The target is a UDP-N-acetylbacillosamine N-acetyltransferase from Bacillota, or possibly one domain of it. Its site combines loops, strands and a short helix, with exposed hydrophobic side chains bordered by polar and charged ones.

Target sequence: MKLLILGAGGHGRCCLDIALDMGCFEDIAFLDDGHIQAVSNYPVLGKLDELENFVSLYPNVFIAIGNNTLRNKLFHSAKQRGFHICSLISPRSFISSSASLGEGCVIFPNLVIESGAKIGNNCIIAANSTINHDACIEDDVLIYSNTVIRPNTVIGHQTRIGSSCVISFGSIIEACSDIPDGSIINSQEEVK

Starting binder, a 64-residue minibinder: MKKRKYTKEEKILARELQNKAVEEKNELLEKAKSEEEKDAIRAAFIKYLQKNLEFFSNREAAVR

Structure prediction before any mutation:
Amino acid sequence: MKLLILGAGGHGRCCLDIALDMGCFEDIAFLDDGHIQAVSNYPVLGKLDELENFVSLYPNVFIAIGNNTLRNKLFHSAKQRGFHICSLISPRSFISSSASLGEGCVIFPNLVIESGAKIGNNCIIAANSTINHDACIEDDVLIYSNTVIRPNTVIGHQTRIGSSCVISFGSIIEACSDIPDGSIINSQEEVK
Amino acid sequence: MKKRKYTKEEKILARELQNKAVEEKNELLEKAKSEEEKDAIRAAFIKYLQKNLEFFSNREAAVR
Repeated sequence: MKLLILGAGGHGRCCLDIALDMGCFEDIAFLDDGHIQAVSNYPVLGKLDELENFVSLYPNVFIAIGNNTLRNKLFHSAKQRGFHICSLISPRSFISSSASLGEGCVIFPNLVIESGAKIGNNCIIAANSTINHDACIEDDVLIYSNTVIRPNTVIGHQTRIGSSCVISFGSIIEACSDIPDGSIINSQEEVK
Repeated sequence: MKKRKYTKEEKILARELQNKAVEEKNELLEKAKSEEEKDAIRAAFIKYLQKNLEFFSNREAAVR
């Protein structure tokens, strides 16, 4: 497969590493609005506003943008233009066969996704995190490293959860929340 | 598309020519005065890449 990665910053470099580790992409290139000409010598072929011109050359894309709102916008634009939006899944992760994962997600190394967990589209779940059984992660969620999402939780769309957090059993995190690093969220007092 | 083996030198040349084409396209886009002109520049770039698809698909990742 040929892959076009949108975004060539630090997150783009991490996504490239995962894509290379998967070993299923015979060609990789980037689009980026900055001045980067290559990522580990994989070329930047143009800016993000050129995306629609690439659908025949690079029908498979991945959106490597940390900002949830911009990532959501690019996700829908790519779908509208007929791209297939890949999920990038580290071979060093474990995903239960009964879990579900949407399109355009990136699953970092040492991540565990347990039975019955449901991950929506366009999510970023960083290294060493655990998604416990029957947890529900909605679209466009960003979860940083070392975070534990306890069973039966719901993480609302476009939420950002910092590193080293614990989201307690059965918690419901409102959409577009911003949970700081090191937080422990109790389901009975989640807004405190 | 026919697959053939490319030498190291041919792979390096393919990468260099692709980078040059990107640079020329970007320069043309900077000088363009309308969206219609920009669309033509982008379409020509894609056509160039398509015409040379096999050659550019065999480019080597950088050795540096």

All structures and effects on binding described here are computed, not measured in a laboratory. Initially, the binder's first helix lies against target Leu45 and Glu50, while its second runs past target Asn53, Phe54 and Leu57 toward Lys2 and Asp27.

## Step 1: positions 19, 29 and 59

Binder asparagine 19 changes to threonine, leucine 29 to isoleucine and arginine 59 to lysine. Asn19 and Leu29 only graze target Pro43 and Glu50, respectively; Arg59 forms a salt bridge with Asp27, hydrogen-bonds to the Ile28 backbone and rests on Pro43. Carrying these substitutions, the binder is predicted to bind about as well as the starting design, which is retained. The pose shifts, Thr19 brushes target Gln37, and Ile29 and Lys59 find no stable partner. Arg59's contacts thus appear dispensable in this combination.

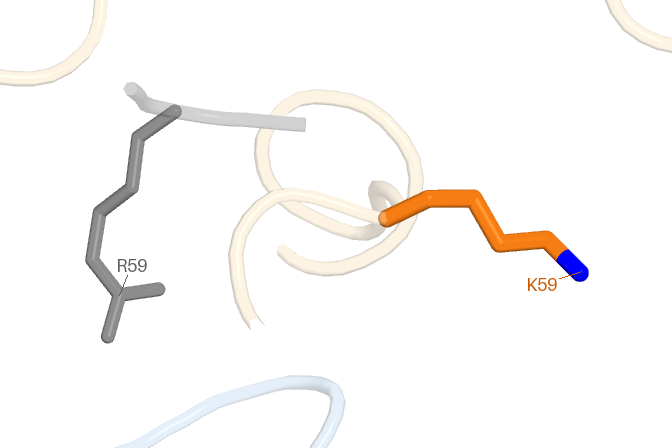
Arginine 59 to lysine, with the old binder overlaid on the new pose, the old side chain gray and the new orange; target residues, blue in close-ups, are too distant to appear. Only one of the repeated predictions is pictured each time, with dashes for its possible hydrogen bonds; the description keeps to bonds found in a majority of the models.

## Step 2: position 18

Binder glutamine 18, which lies against target Leu45 from the first helix, changes to tyrosine. The variant looks like a weaker binder in the prediction and is discarded. No reliable pose emerges, perhaps because a rigid ring fits poorly where a flexible chain sat.

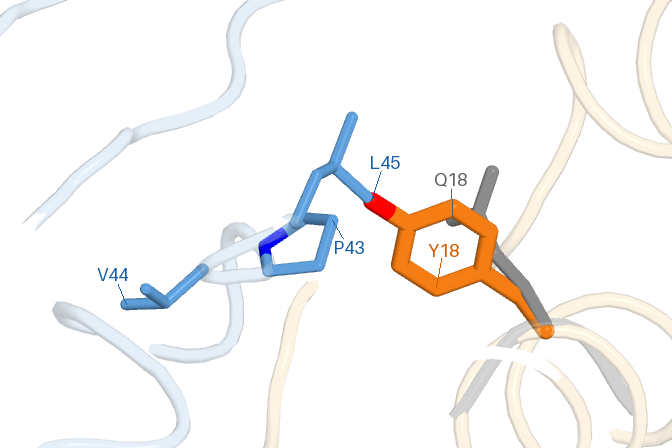
Glutamine 18 to tyrosine, overlaid on the earlier pose, near target Pro43, Val44 and Leu45.

## Step 3: position 50

Binder glutamine 50, in the second helix, changes to leucine. The glutamine hydrogen-bonds to target Ser56 and contacts Leu57. Against the target, the substitution makes for a worse predicted binder and is dropped. The model cannot place it confidently. Leucine cannot supply the hydrogen bond, although step 1 loses that bond without evident cost, so the explanation is incomplete.

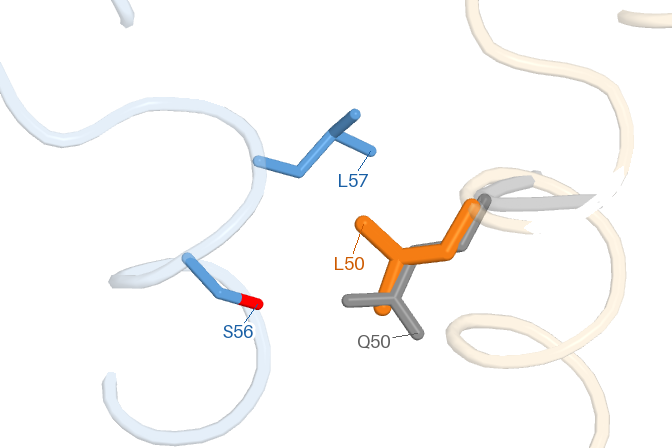
Glutamine 50 to leucine, beside target Ser56 and Leu57.

## Step 4: position 22

Binder valine 22, which sits against target Leu45, changes to alanine. Carrying alanine, the binder is expected to be weaker, so valine stays. Ala22 still reaches Leu45, but the pose shifts and binder Gln18, Arg42 and Gln50 lose contacts, despite gains by Arg15 and Phe45. Valine's extra bulk may set the spacing between helix and target.

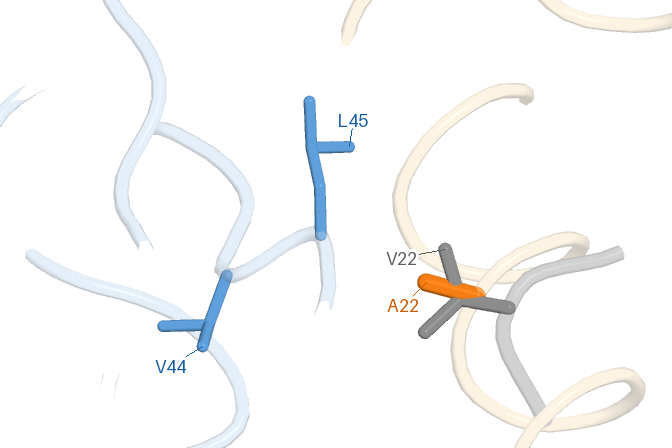
Valine 22 to alanine, beside target Val44 and Leu45.

## Step 5: position 42

Binder arginine 42, which leans on target Asn53 from the second helix, changes to asparagine. The modelled variant looks like a worse binder and is set aside. Its placement is uncertain; the shorter, neutral side chain may lack the reach or charge suited to a surface bearing target Asp49 and Glu50.

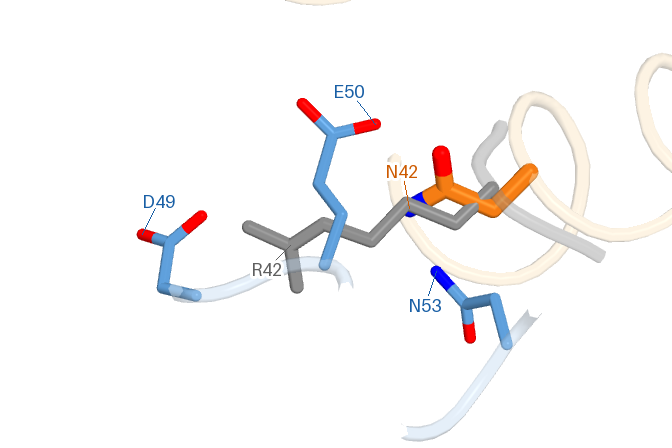
Arginine 42 to asparagine, near target Asp49, Glu50 and Asn53.

## Step 6: position 18

Binder glutamine 18, in contact with target Leu45, changes to lysine. This makes for a better predicted binder, which becomes the best design so far. In a shifted pose, Lys18 forms a salt bridge with target Asp27, hydrogen-bonds to Tyr58 and lies across Pro43. Binder Asn19 gains a hydrogen bond to the target Asn41 backbone, while Lys25 loses its salt bridge to Glu50. Unlike tyrosine, lysine offers a flexible chain with a positive tip, which probably anchors the helix at Asp27.

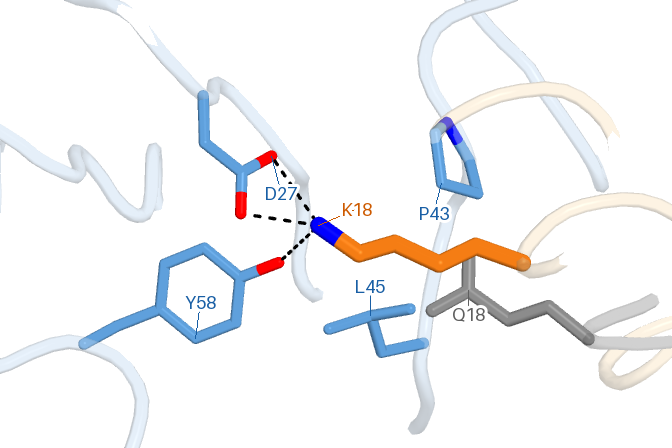
Glutamine 18 to lysine, with target Asp27, Pro43, Leu45 and Tyr58.

## Step 7: position 46

Binder isoleucine 46, which meets target Asn53 and Phe54 from the second helix, changes to leucine. Carrying leucine, the binder is predicted to be about as strong as the best design so far, which stands. Leu46 keeps the same partners, suggesting that this patch accepts either hydrophobic isomer.

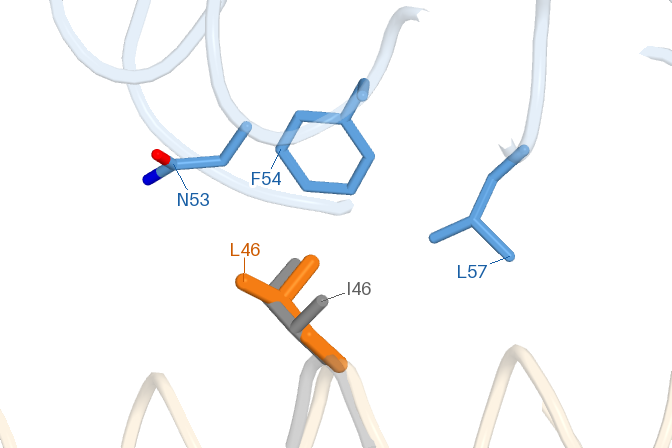
Isoleucine 46 to leucine, against target Asn53, Phe54 and Leu57.

## Step 8: position 15

Binder arginine 15, lying along target loop residues Asn41, Tyr42 and Pro43, changes to phenylalanine. The variant looks like a weaker binder in the model and is not kept. Phe15 retains those partners and adds Ala38, but binder Lys18 loses its hydrogen bond to target Tyr58, and Asn19 its bond to the Asn41 backbone. The ring may gain packing at the expense of its neighbours' polar contacts.

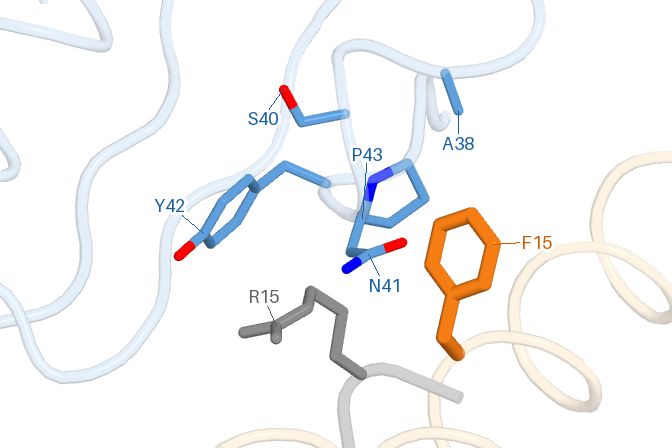
Arginine 15 to phenylalanine, with target Ala38, Ser40, Asn41, Tyr42 and Pro43.

## Step 9: position 15

Binder arginine 15, on the same Asn41–Pro43 loop of the target, changes to asparagine. The substitution makes for a better predicted binder and is carried forward. Asn15 preserves the packing and hydrogen-bonds to the target Asn41 backbone, while binder Asn19 adds a bond to the Asn41 side chain. A compact amide probably lets the helix settle against the loop more readily than arginine or phenylalanine does.

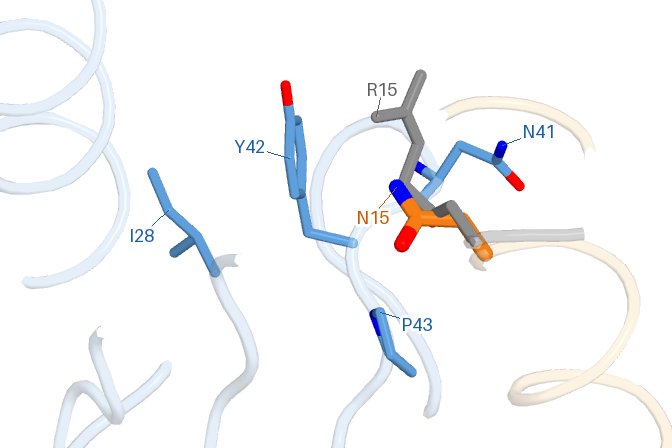
Arginine 15 to asparagine, with target Ile28, Asn41, Tyr42 and Pro43.

## Step 10: position 14

Binder alanine 14, in the first helix and without a lasting target contact, changes to asparagine. Carrying it, the binder is predicted to be stronger, and the substitution is kept. Asn14 donates a hydrogen bond to target Asp27, joining Lys18 at that carboxylate. This apparently outweighs losses elsewhere, including Asn15's bond to the target Asn41 backbone.

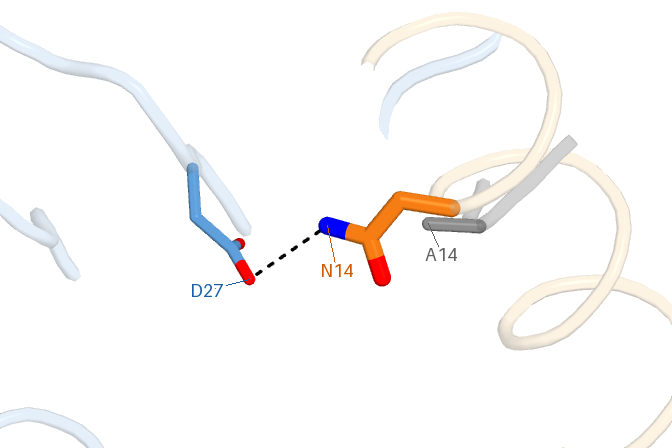
Alanine 14 to asparagine, beside target Asp27.

## Step 11: position 19

Binder asparagine 19 changes to isoleucine. The asparagine hydrogen-bonds to the backbone and side chain of target Asn41 and touches Pro43. The variant looks worse in predicted binding, so asparagine remains. Ile19 contacts target Ala38 and Pro43, but its side chain cannot hydrogen-bond. Binder Asn14 also releases target Asp27, and Tyr6 releases Glu26, suggesting that Asn19 helps align this end of the binder in the current pose.

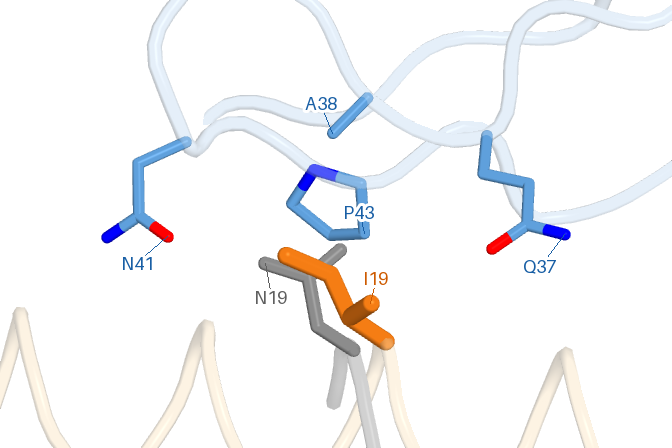
Asparagine 19 to isoleucine, with target Gln37, Ala38, Asn41 and Pro43.

## Step 12: positions 46, 53 and 57

In the binder's second helix, isoleucine 46 changes to leucine, leucine 53 to glutamine and serine 57 to alanine. Ile46 contacts target Asn53, Phe54 and Leu57, Leu53 rests on target Lys2, and Ser57 has no steady partner. Together these make for a better predicted binder, and all are carried forward. Leu46 keeps the same partners and Ala57 stays free, while Gln53 hydrogen-bonds to target Lys2 and the Leu57 backbone. Binder Lys18 also gains a bond to the target Ile28 backbone. The glutamine's bonds are a plausible cause, but the combined change cannot establish that.

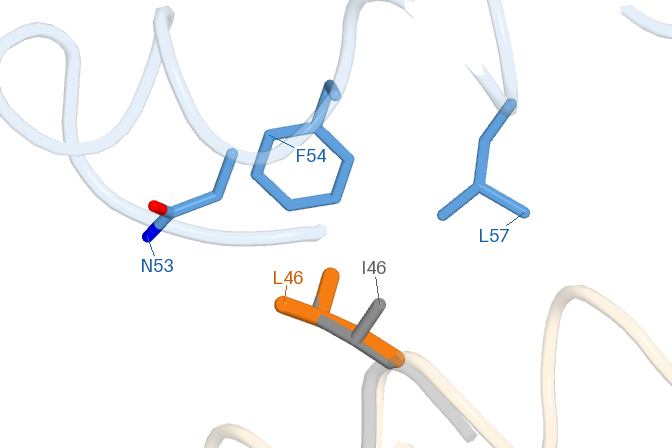
Isoleucine 46 to leucine, with target Asn53, Phe54 and Leu57.

## Step 13: position 53

Binder glutamine 53, bridging target Lys2 and the Leu57 backbone, changes to valine. Carrying valine, the binder is expected to be weaker, and glutamine is retained. Val53 still touches Lys2 but forms neither hydrogen bond, and binder Lys18 loses its bond to target Ile28. This position seems to reward reach and a polar tip.

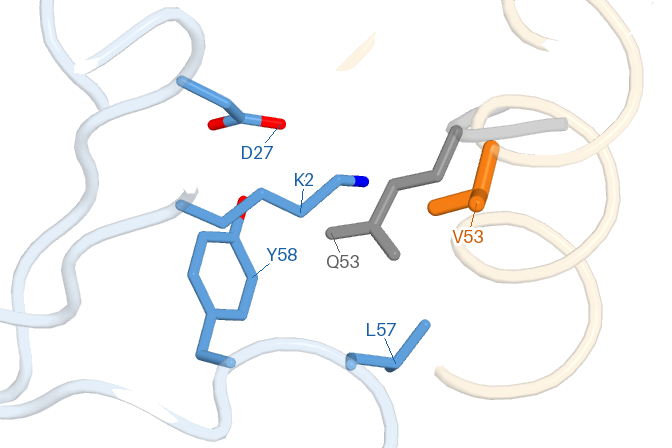
Glutamine 53 to valine, with target Lys2, Asp27, Leu57 and Tyr58.

## Step 14: positions 15, 25 and 42

Binder asparagine 15 changes to methionine, lysine 25 to histidine and arginine 42 to methionine. Asn15 lies on target Asn41 and Tyr42, Lys25 hydrogen-bonds to the Leu45 backbone, and Arg42 only skims Glu50. The variant looks like a far worse binder in the prediction and is discarded. No dependable pose is found. Lost polar groups and positive charge may contribute, but no single substitution can be blamed.

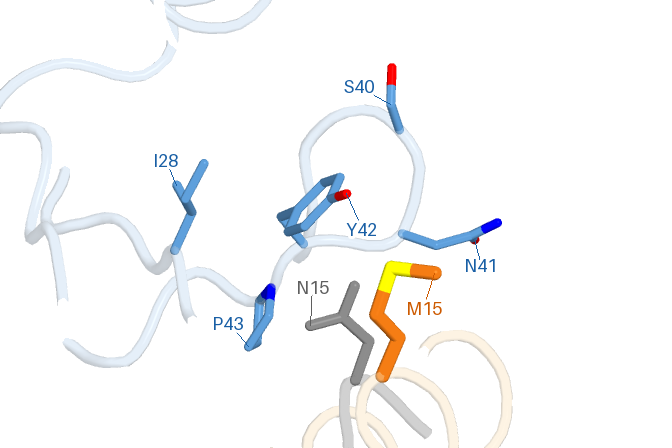
Asparagine 15 to methionine, with target Ile28, Ser40, Asn41, Tyr42 and Pro43.

## Step 15: position 25

Binder lysine 25, which reaches from the first helix to the target Leu45 backbone, changes to alanine. This makes for a far worse predicted binder and is not adopted. The model finds no convincing placement, suggesting that lysine's long reach and backbone hydrogen bond help hold the pose. Losing them could also account for step 14.

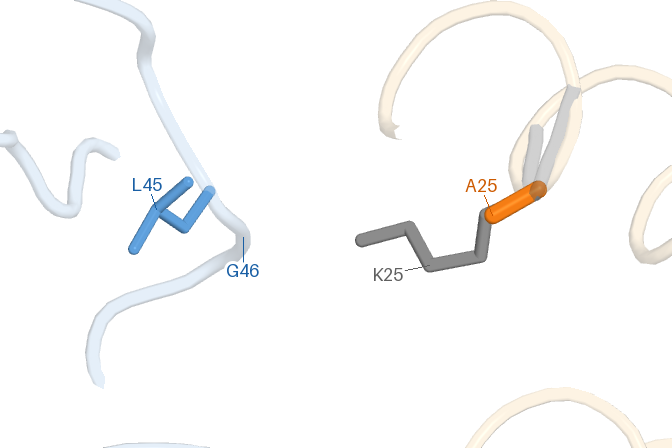
Lysine 25 to alanine, overlaid on the earlier pose, beside target Leu45 and Gly46.

## The final design

The best design overall comes from step 12 and carries Asn14, Asn15, Lys18, Leu46, Gln53 and Ala57. It is predicted to bind far better than the start, with a confidently modelled interface.

Final sequence: MKKRKYTKEEKILNNELKNKAVEEKNELLEKAKSEEEKDAIRAAFLKYLQKNQEFFANREAAVR

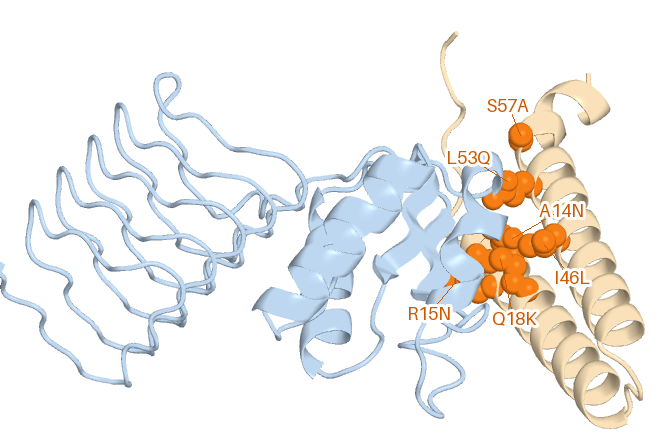
The final complex, with the target pale blue, the binder pale orange and side chains that differ from the start as orange spheres.

The predictions favor polar anchors around a modest hydrophobic centre. On the binder's first helix, Asn14 and Lys18 engage target Asp27, compact amides at 15 and 19 fit the Asn41–Pro43 loop, Val22 covers Leu45, and Lys25 reaches its backbone. Nearer the binder's N-terminus, Lys5, Tyr6 and Lys11 meet target Glu26, though no step tests them.

On the second helix, the predictions favor leucine or isoleucine at 46 against target Phe54 and Leu57, glutamine at 50 beside Leu57, and glutamine at 53 to link Lys2 with the Leu57 backbone. They disfavor aromatic rings at binder positions 15 and 18, shortening at 22, 25 or 42, and replacing the amides at 19, 50 and 53 with purely hydrophobic side chains.